# Mutating a minibinder against ribonuclease VapC

The target is ribonuclease VapC from Actinomycetota.

Target sequence: MIVADTTVWVDFLRGREAPHVVELTSLIAEDAGIALTDVILAEVLQGLRTDQEARRLERQLRAFDILRLRDLQDFTRAAALYRAARSKGHTIRRTLDCLIASVCIRERVPILHNDADFDRLAVTTDLLVHEPGATVADG

Starting minibinder sequence: MSKYQKAKRRIRRALREYRRLYGVGNDPTADQFEDFLIAYFKREGDSEDKIEELIKIYQLIAFALGPNLFRRL

A model of the two together, with the target as the first chain:
């Protein structure tokens, strides 16, 4: 199972040609496990112009696994992740990235992304990163 | 299985039926196959809400795979 971050979904929907978009396309083409978090769903939908577009995309994205924030431990873990990165000299730009990472760590699920915050978290915490091209295609 | 994997299996089954009816090498356009899918799922007894859900998933797959839709589906 792989979580695709907001940056991956946004670039995919814009039709951008980039390694992380090619990887998401391969996961969609294969029977690979694709997931989002509830925070990622919110961030992708907030970027749309109309309620109609948001409802259409929500229906599509809800076909994948949605990993949820569950209890206060997810939030305190997110805060600890932020402090761990800062203690190693890395400032996380977006607090929501720590909430996303908290869920990914709890579930032991790697994240596919194009956001330096997740690389900073991966070198300072237990966050796993899925690199483009690391997925073996099912034939 | 996720909703996506289940939907994709059903859409693949519909493509096999299309090819059985019209011949291998006579694949439709993405829009023509959408119309075929609507009729196919109606015959399967799916509700209007379920058909709309399945068609939204098909549209995502078609967007992702582009000109390779029927080769990779």
């Amino acid at each position: 199972m792989i979580v695709a971050d907001t940056t991956v979904w946004v670039d995919f929907l814009r039709g951008r040609e980039a390694p992380h978009v090619v990887e998401l396309t391969s996961l969609i083409a294969e029977d690979a496990g694709i997931a989002l978090t509830d925070v990622i769903l919110a961030e992708v939908l907030q970027g749309l112009r109309t309620d109609q577009e948001a409802r259409r995309l929500e229906r599509q994205l809800r076909a994948f696994d949605i990993l949820r924030l569950r209890d206060l431990q997810d939030f305190t873990r997110a805060a600890a992740l932020y402090r761990a990165a800062r203690s190693k000299g890395h400032t996380i730009r977006r607090t929501l990235d720590c909430l996303i990472a908290s869920v990914c760590i709890r579930e032991r699920v790697p994240i596919l992304h194009n956001d330096a915050d997740f690389d900073r978290l991966a070198v300072t915490t237990d966050l796993l990163v899925h690199e483009p091209g690391a997925t073996v295609a099912d034939g | 299985m996720s909703k996506y994997q289940k939907a994709k299996r059903r859409i693949r089954r519909a493509l096999r039926e299309y090819r059985r009816l019209y011949g291998v090498g006579n694949d439709p356009t993405a829009d023509q196959f959408e119309d075929f899918l609507i009729a196919y799922f109606k015959r399967e007894g799916d509700s209007e809400d379920k058909i709309e859900e399945l068609i939204k998933i098909y549209q995502l797959i078609a967007f992702a795979l582009g000109p390779n839709l029927f080769r990779r589906l």

All structures and binding effects described here are computed predictions, not experimental measurements.

## Mutant 1: S2T/F63K/A64V

S2T/F63K/A64V is predicted to be a large loss for binding. In the starting binder, loop residue Ser2 grazes the target's Ala63 and Asp65. On binder helix 3, Phe63 rests against target Phe12 and Leu13, and Ala64 against target Phe12 and Ile28. The mutant cannot be placed reliably on the target, so there are no new contacts to read and no single mutation to blame. The starting design remains the running best.

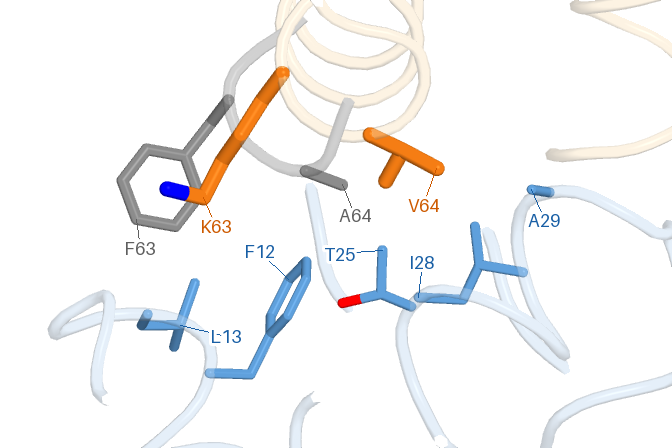
A64V and F63K near target Phe12, Leu13, Thr25, Ile28 and Ala29, with old side chains in gray, new ones in orange and target residues in blue. Throughout, dashed lines are the polar contacts of just the one model drawn; only those that persist from model to model count as bonds in the text.

## Mutant 2: I57V

Predicted affinity for the target after I57V: essentially unchanged. Ile57, on binder helix 3, leans on the target's Ala63, while valine, one methyl group shorter, only brushes it. That bit of nonpolar contact seems to be worth little. Ile57 stays.

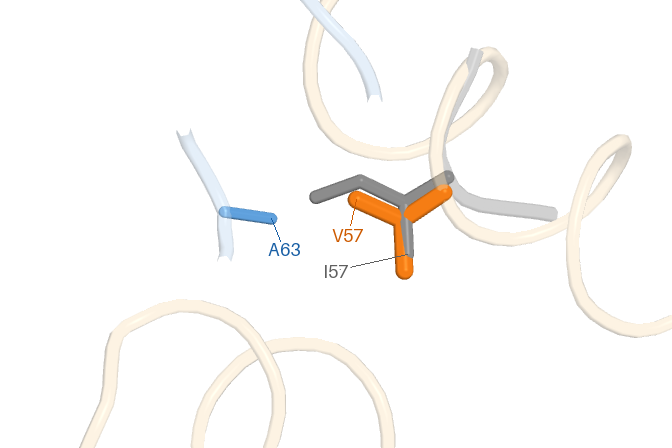
I57V beside target Ala63.

## Mutant 3: Q5S

Next is Q5S. Predicted call: enhances binding. Gln5, on binder helix 1, hydrogen-bonds to the backbone of Asp31 in a target loop, and the shorter serine also hydrogen-bonds to that aspartate. Binder Tyr4 gains contact with Asp31 too. In exchange, binder Lys8 loses its bond to the backbone of target Ile28, and binder Arg12 its salt bridge to Asp31. A small polar side chain may let the helix settle more comfortably against the loop. Q5S enters the running best.

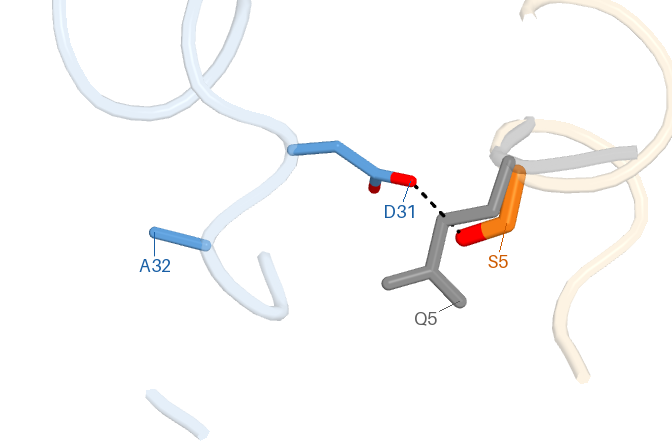
Q5S beside target Asp31 and Ala32.

## Mutant 4: Y4H/K8R/I57E

Y4H/K8R/I57E is a large predicted loss for binding. In the running best, Tyr4 lies against target Ile28, Asp31, Ala63 and Phe64 and hydrogen-bonds to the backbones of Ile28 and Ala63. Binder Lys8 bonds to the backbone of target Ala29, and binder Ile57 touches target Ala63. No dependable bound arrangement emerges for the mutant. Shrinking the tyrosine ring or putting a charge at a nonpolar contact could each hurt, but the effects cannot be separated. The mutations are dropped.

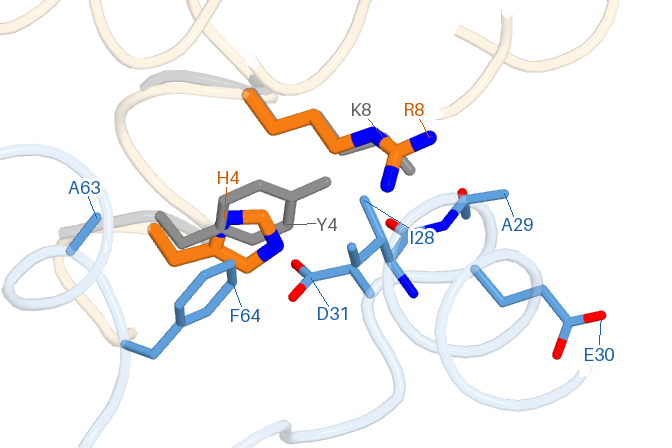
Y4H and K8R, laid onto the earlier design's pose, near target Ile28, Ala29, Asp31, Ala63 and Phe64.

## Mutant 5: K56A

Predicted affinity after K56A: improved. Lys56, on binder helix 3, lies against the target's Arg56 and Arg59, with its positive charge close to that of Arg59. Alanine gives up these side-chain contacts but keeps the backbone hydrogen bond to target Gln60. The likely benefit is relief from like-charge repulsion. K56A joins Q5S in the running best.

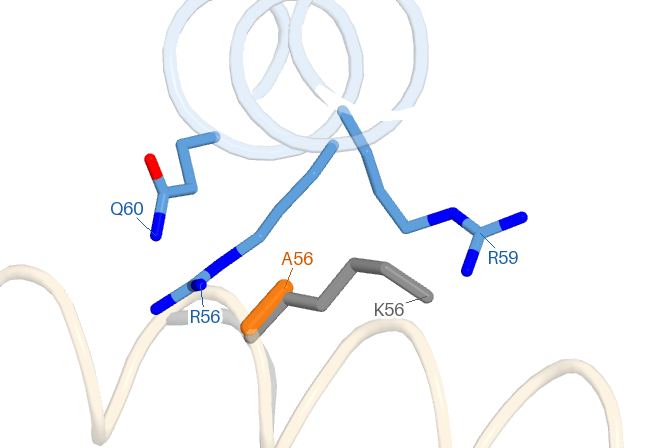
K56A near target Arg56, Arg59 and Gln60.

## Mutant 6: Q59L/L60V/F63R

Today's mutant is Q59L/L60V/F63R, all on binder helix 3. Predicted call: greatly reduces binding. Leu59 cannot make Gln59's hydrogen bond to target Arg56 and only skims target Gln60. Val60 keeps Leu60's contacts with target Gln60 and Phe64 but trades Phe12 for Ile28. Arg63 stays against target Phe12 and Leu13 and adds a bond to the Leu13 backbone.

Elsewhere, binder Lys3 gains a bond to the backbone of target Arg62, while binder Ala56 touches target Gln60 but no longer bonds to it. Lost polar contacts and a poorer fit at position 60 are both plausible causes, though neither is isolated. Nothing is kept.

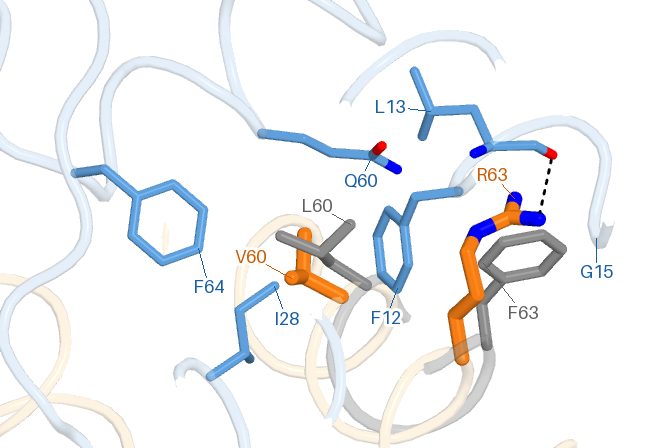
L60V and F63R near target Phe12, Leu13, Ile28, Gln60 and Phe64.

## Mutant 7: S2M/K3V/L65Y

S2M/K3V/L65Y is expected to be a large loss for binding. Binder Met2 makes no lasting contact where serine grazed target Ala63 and Asp65. Val3 touches target Ala63 as lysine did, and Tyr65 touches target Ala29 as leucine did, but binder Ala64 comes away from target Ile28. The bulkier tyrosine might be nudging helix 3 outward, although these small shifts do not clearly explain so large a drop. The running best stands.

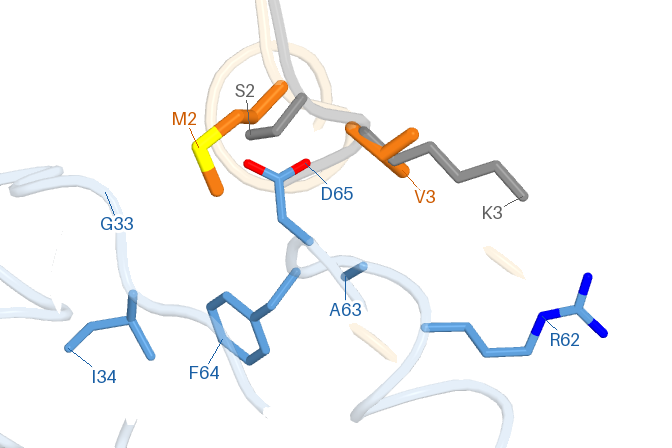
K3V and S2M near target Gly33, Ile34, Arg62, Ala63, Phe64 and Asp65.

## Mutant 8: K3I

Predicted affinity after K3I: about the same. On binder helix 1, isoleucine meets the target's Ala63 just as lysine does. The contact apparently needs some hydrocarbon but no positive charge. Lys3 is retained.

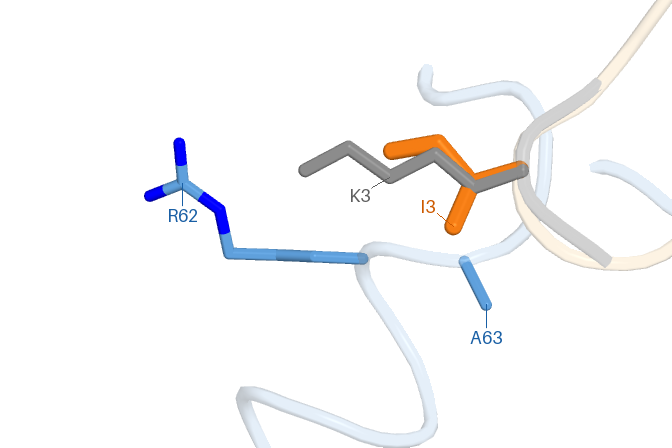
K3I beside target Arg62 and Ala63.

## Mutant 9: Y4I

Next comes Y4I. Predicted call: sharply reduces binding. Isoleucine keeps the backbone-to-backbone bond with target Ala63 and still touches Ala63 and Phe64. It loses tyrosine's contacts with target Ile28 and Asp31, including the hydrogen bond to the Ile28 backbone. Binder Ser5 also lets go of Asp31.

Binder Lys8 picks up a bond to the Ile28 backbone and a salt bridge to Asp31, but these do not compensate. The site seems to need tyrosine's combination of a long, flat ring and a hydroxyl at its tip. Tyr4 stays.

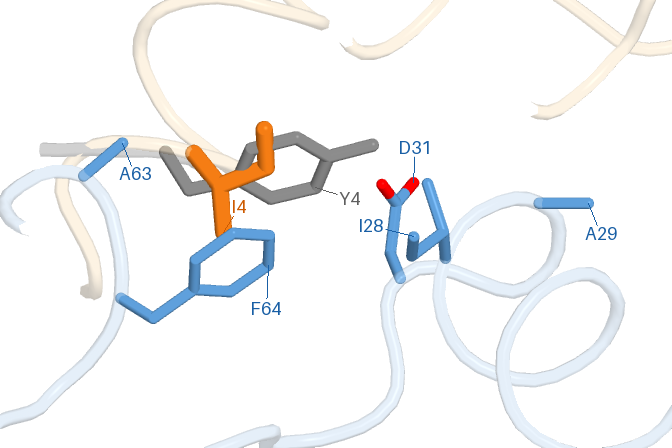
Y4I among target Ile28, Ala29, Asp31, Ala63 and Phe64.

## Mutant 10: Y4W/E52D/E53K

Y4W/E52D/E53K is predicted to be a heavy loss for binding. Tryptophan replaces the binder's well-connected Tyr4 with a wider ring that lacks the hydroxyl. On helix 3, E52D shortens the acid that forms a salt bridge with target Arg59, and E53K reverses a charge at the fringe of that same arginine. The mutant's position on the target is too uncertain to interpret, and any of these changes could contribute. None is carried forward.

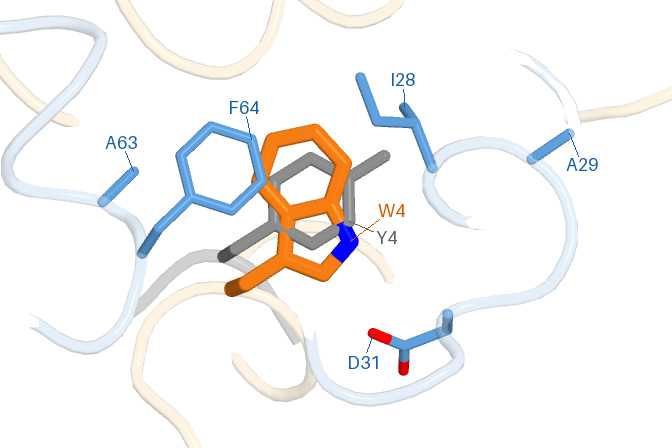
Y4W near target Ile28, Ala29, Asp31, Ala63 and Phe64.

## Mutant 11: A64Y

Predicted affinity after A64Y: greatly reduced. Tyrosine keeps Ala64's contacts with target Phe12 and Ile28 and extends to Thr25. However, binder Leu65 loses target Ala29, and binder Tyr4 loses target Asp31. The ring is probably too large for this spot and pushes other parts of the binder out of place. The mutation is set aside.

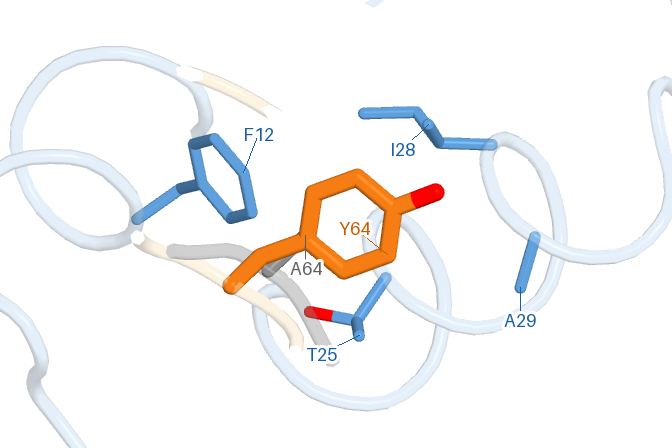
A64Y among target Phe12, Thr25, Ile28 and Ala29.

## Mutant 12: A64E

A64E changes the same binder position. Predicted call: strongly reduces binding. Glutamate leaves target Phe12 and Ile28 and touches only Thr25. Binder Tyr4 loses its bond to the Ile28 backbone and its contact with target Asp31, and binder Lys8 loses its bond to the backbone of target Ala29. Binder Ser2 does gain a bond to Asp31. A carboxylate is costly to strip of water, which likely makes it a poor partner for this nonpolar patch. The running best is unchanged.

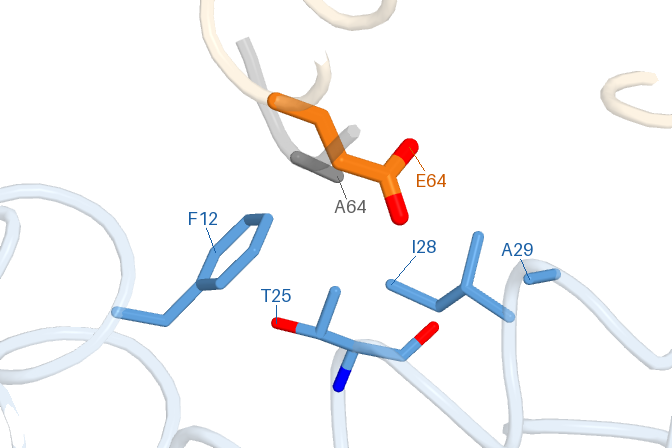
A64E near target Phe12, Thr25, Ile28 and Ala29.

## Mutant 13: S2T/F63K/A64V

S2T/F63K/A64V, now made on the binder carrying Q5S and K56A, is a predicted gain for binding. Val64 keeps alanine's contacts with target Phe12 and Ile28 and adds Thr25 and Ala29, while binder Leu60 now reaches Ile28 as well. Lys63 still lies against target Phe12 but gives up Leu13. Thr2 only skims target Asp31, Ala63 and Asp65.

Fuller packing around Ile28 is a plausible source of the gain, though this mutant alone cannot assign credit. The same mutations fare far worse on the starting design, so their computed effect depends on the rest of the binder, for reasons the contacts do not reveal. All three enter the running best.

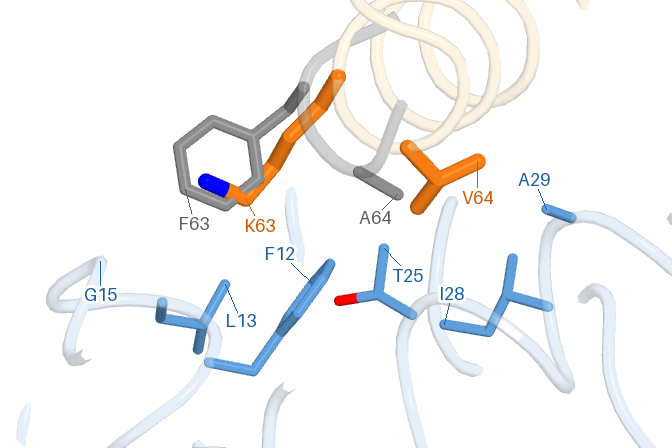
A64V and F63K near target Phe12, Leu13, Gly15, Thr25, Ile28 and Ala29.

## Mutant 14: V64A

Predicted affinity after V64A: reduced. Alanine still touches target Phe12, Thr25 and Ile28 but no longer Ala29, and binder Leu60 loses Ile28. Binder Lys63 gains contact with target Leu13 and a bond to its backbone, without making up the difference. This reversion isolates position 64 and shows that valine contributes in this background, probably by filling space that alanine leaves open. Val64 stays.

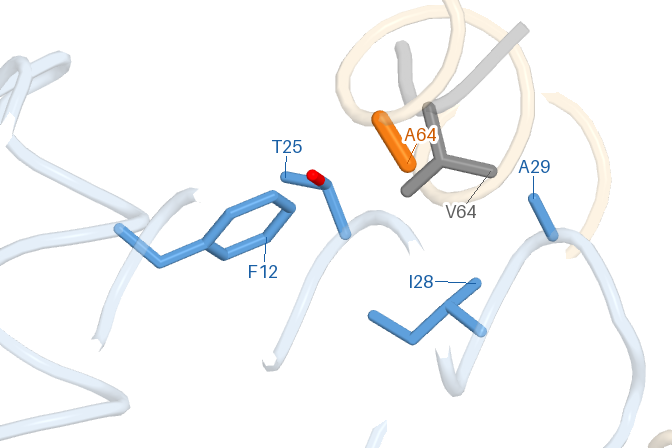
V64A among target Phe12, Thr25, Ile28 and Ala29.

## Mutant 15: K3I

K3I returns, on the updated running best. Predicted call: does little or nothing to binding. Lysine and isoleucine both touch target Ala63 and form a backbone-to-backbone hydrogen bond with it. That bond uses no side-chain atoms, which may help explain the tolerance. Lys3 remains.

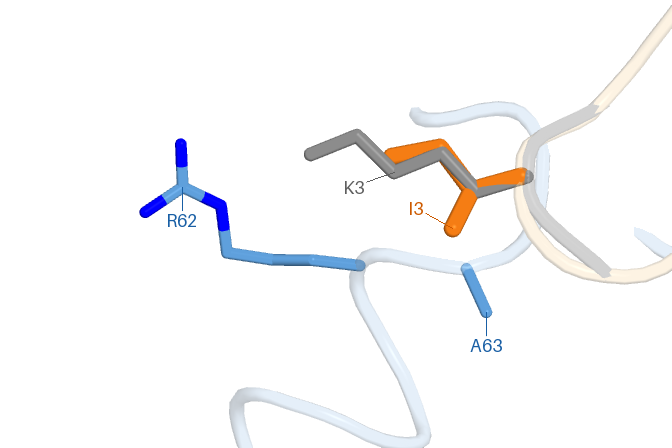
K3I next to target Arg62 and Ala63.

## Mutant 16: E52L

E52L is predicted to be binding-neutral. Binder Glu52 both lies against target Arg59 and forms a salt bridge with it, whereas leucine keeps only the packing. The charge pair seems to add little, perhaps because water competes for both partners. Glu52 is kept.

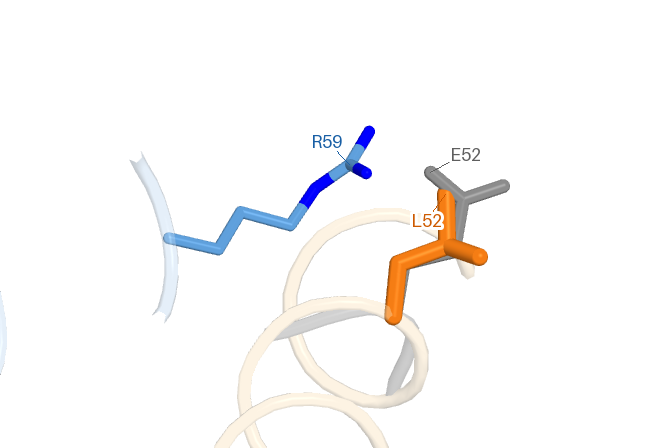
E52L beside target Arg59.

## Mutant 17: L60F

Predicted affinity after L60F: greatly reduced. At binder position 60, phenylalanine meets the same target residues as leucine, namely Phe12, Ile28, Gln60 and Phe64, so the contacts alone do not explain the drop. The larger, rigid ring may fit badly in a space that suits leucine's shape. Leu60 stays.

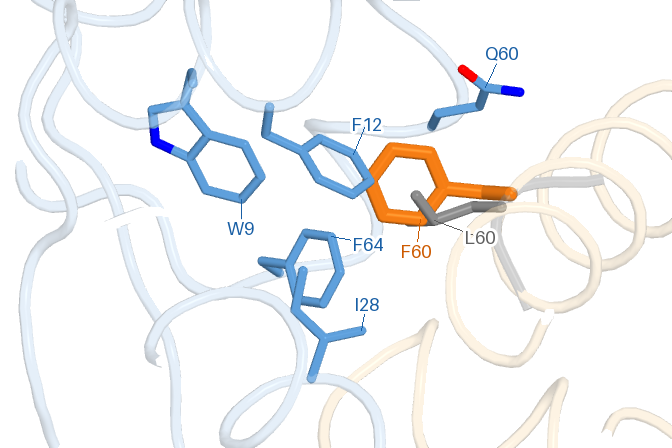
L60F among target Trp9, Phe12, Ile28, Gln60 and Phe64.

## Mutant 18: Q32E

Today's mutation is Q32E. Predicted call: leaves binding about the same. Position 32 is on binder helix 2, and neither glutamine nor glutamate makes a persistent contact with the target. The added charge presumably sits too far away to matter. Gln32 is retained.

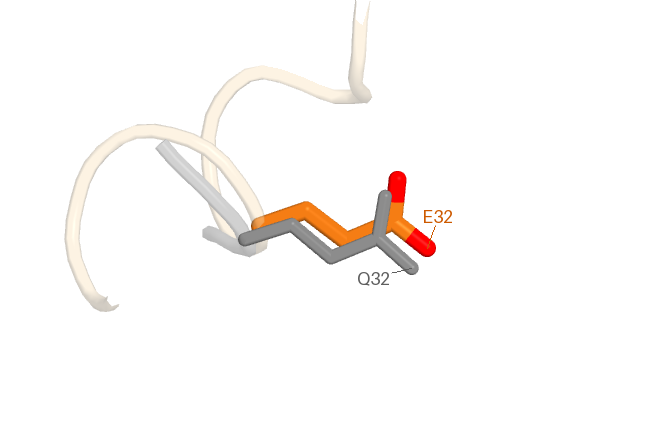
Q32E on the binder, with no target residue close enough to be drawn.

## The resulting design

The best design overall is mutant 13, which carries S2T/Q5S/K56A/F63K/A64V relative to the start. It is predicted to bind far better than the starting design, and its interface is modelled with confidence.

Final sequence: MTKYSKAKRRIRRALREYRRLYGVGNDPTADQFEDFLIAYFKREGDSEDKIEELIAIYQLIAKVLGPNLFRRL

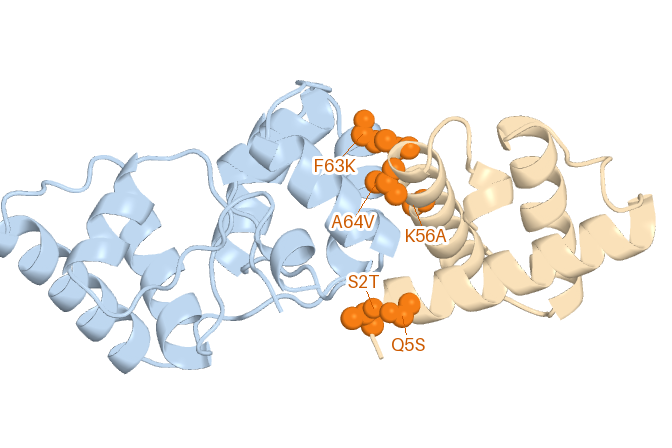
The whole final complex, with the target in pale blue, the binder in pale orange and the side chains that differ from the start as orange spheres.

## What this target wants from a binder

The predictions favor closely fitted side chains on the nonpolar surface around target Phe12, Ile28 and Phe64, with binder positions 4, 60 and 64 carrying the interface. Position 4 does best with tyrosine, which spans target Ile28 and Phe64 and hydrogen-bonds to the Ile28 backbone. Every mutant that replaces it fares far worse, although only isoleucine is tried alone. Position 60 favors leucine: phenylalanine is strongly disfavored, and valine appears only in an unsuccessful combination. Position 64 favors a compact nonpolar residue, with valine ahead of alanine in the final background. A large ring or an acid there is best avoided.

Around this core, the predictions favor a small hydrogen-bonding residue at binder position 5, facing target Asp31. At binder position 56 they prefer alanine to lysine, whose charge sits close to target Arg59. Binder positions 3, 32, 52 and 57 tolerate the single substitutions tried, while Thr2 and Lys63 belong to the best design without a separately demonstrated benefit. Overall, the modelled binding appears to depend more on fit and on avoiding like-charge neighbors than on salt bridges or added bulk, and a set of mutations that fares badly on one background can help on another.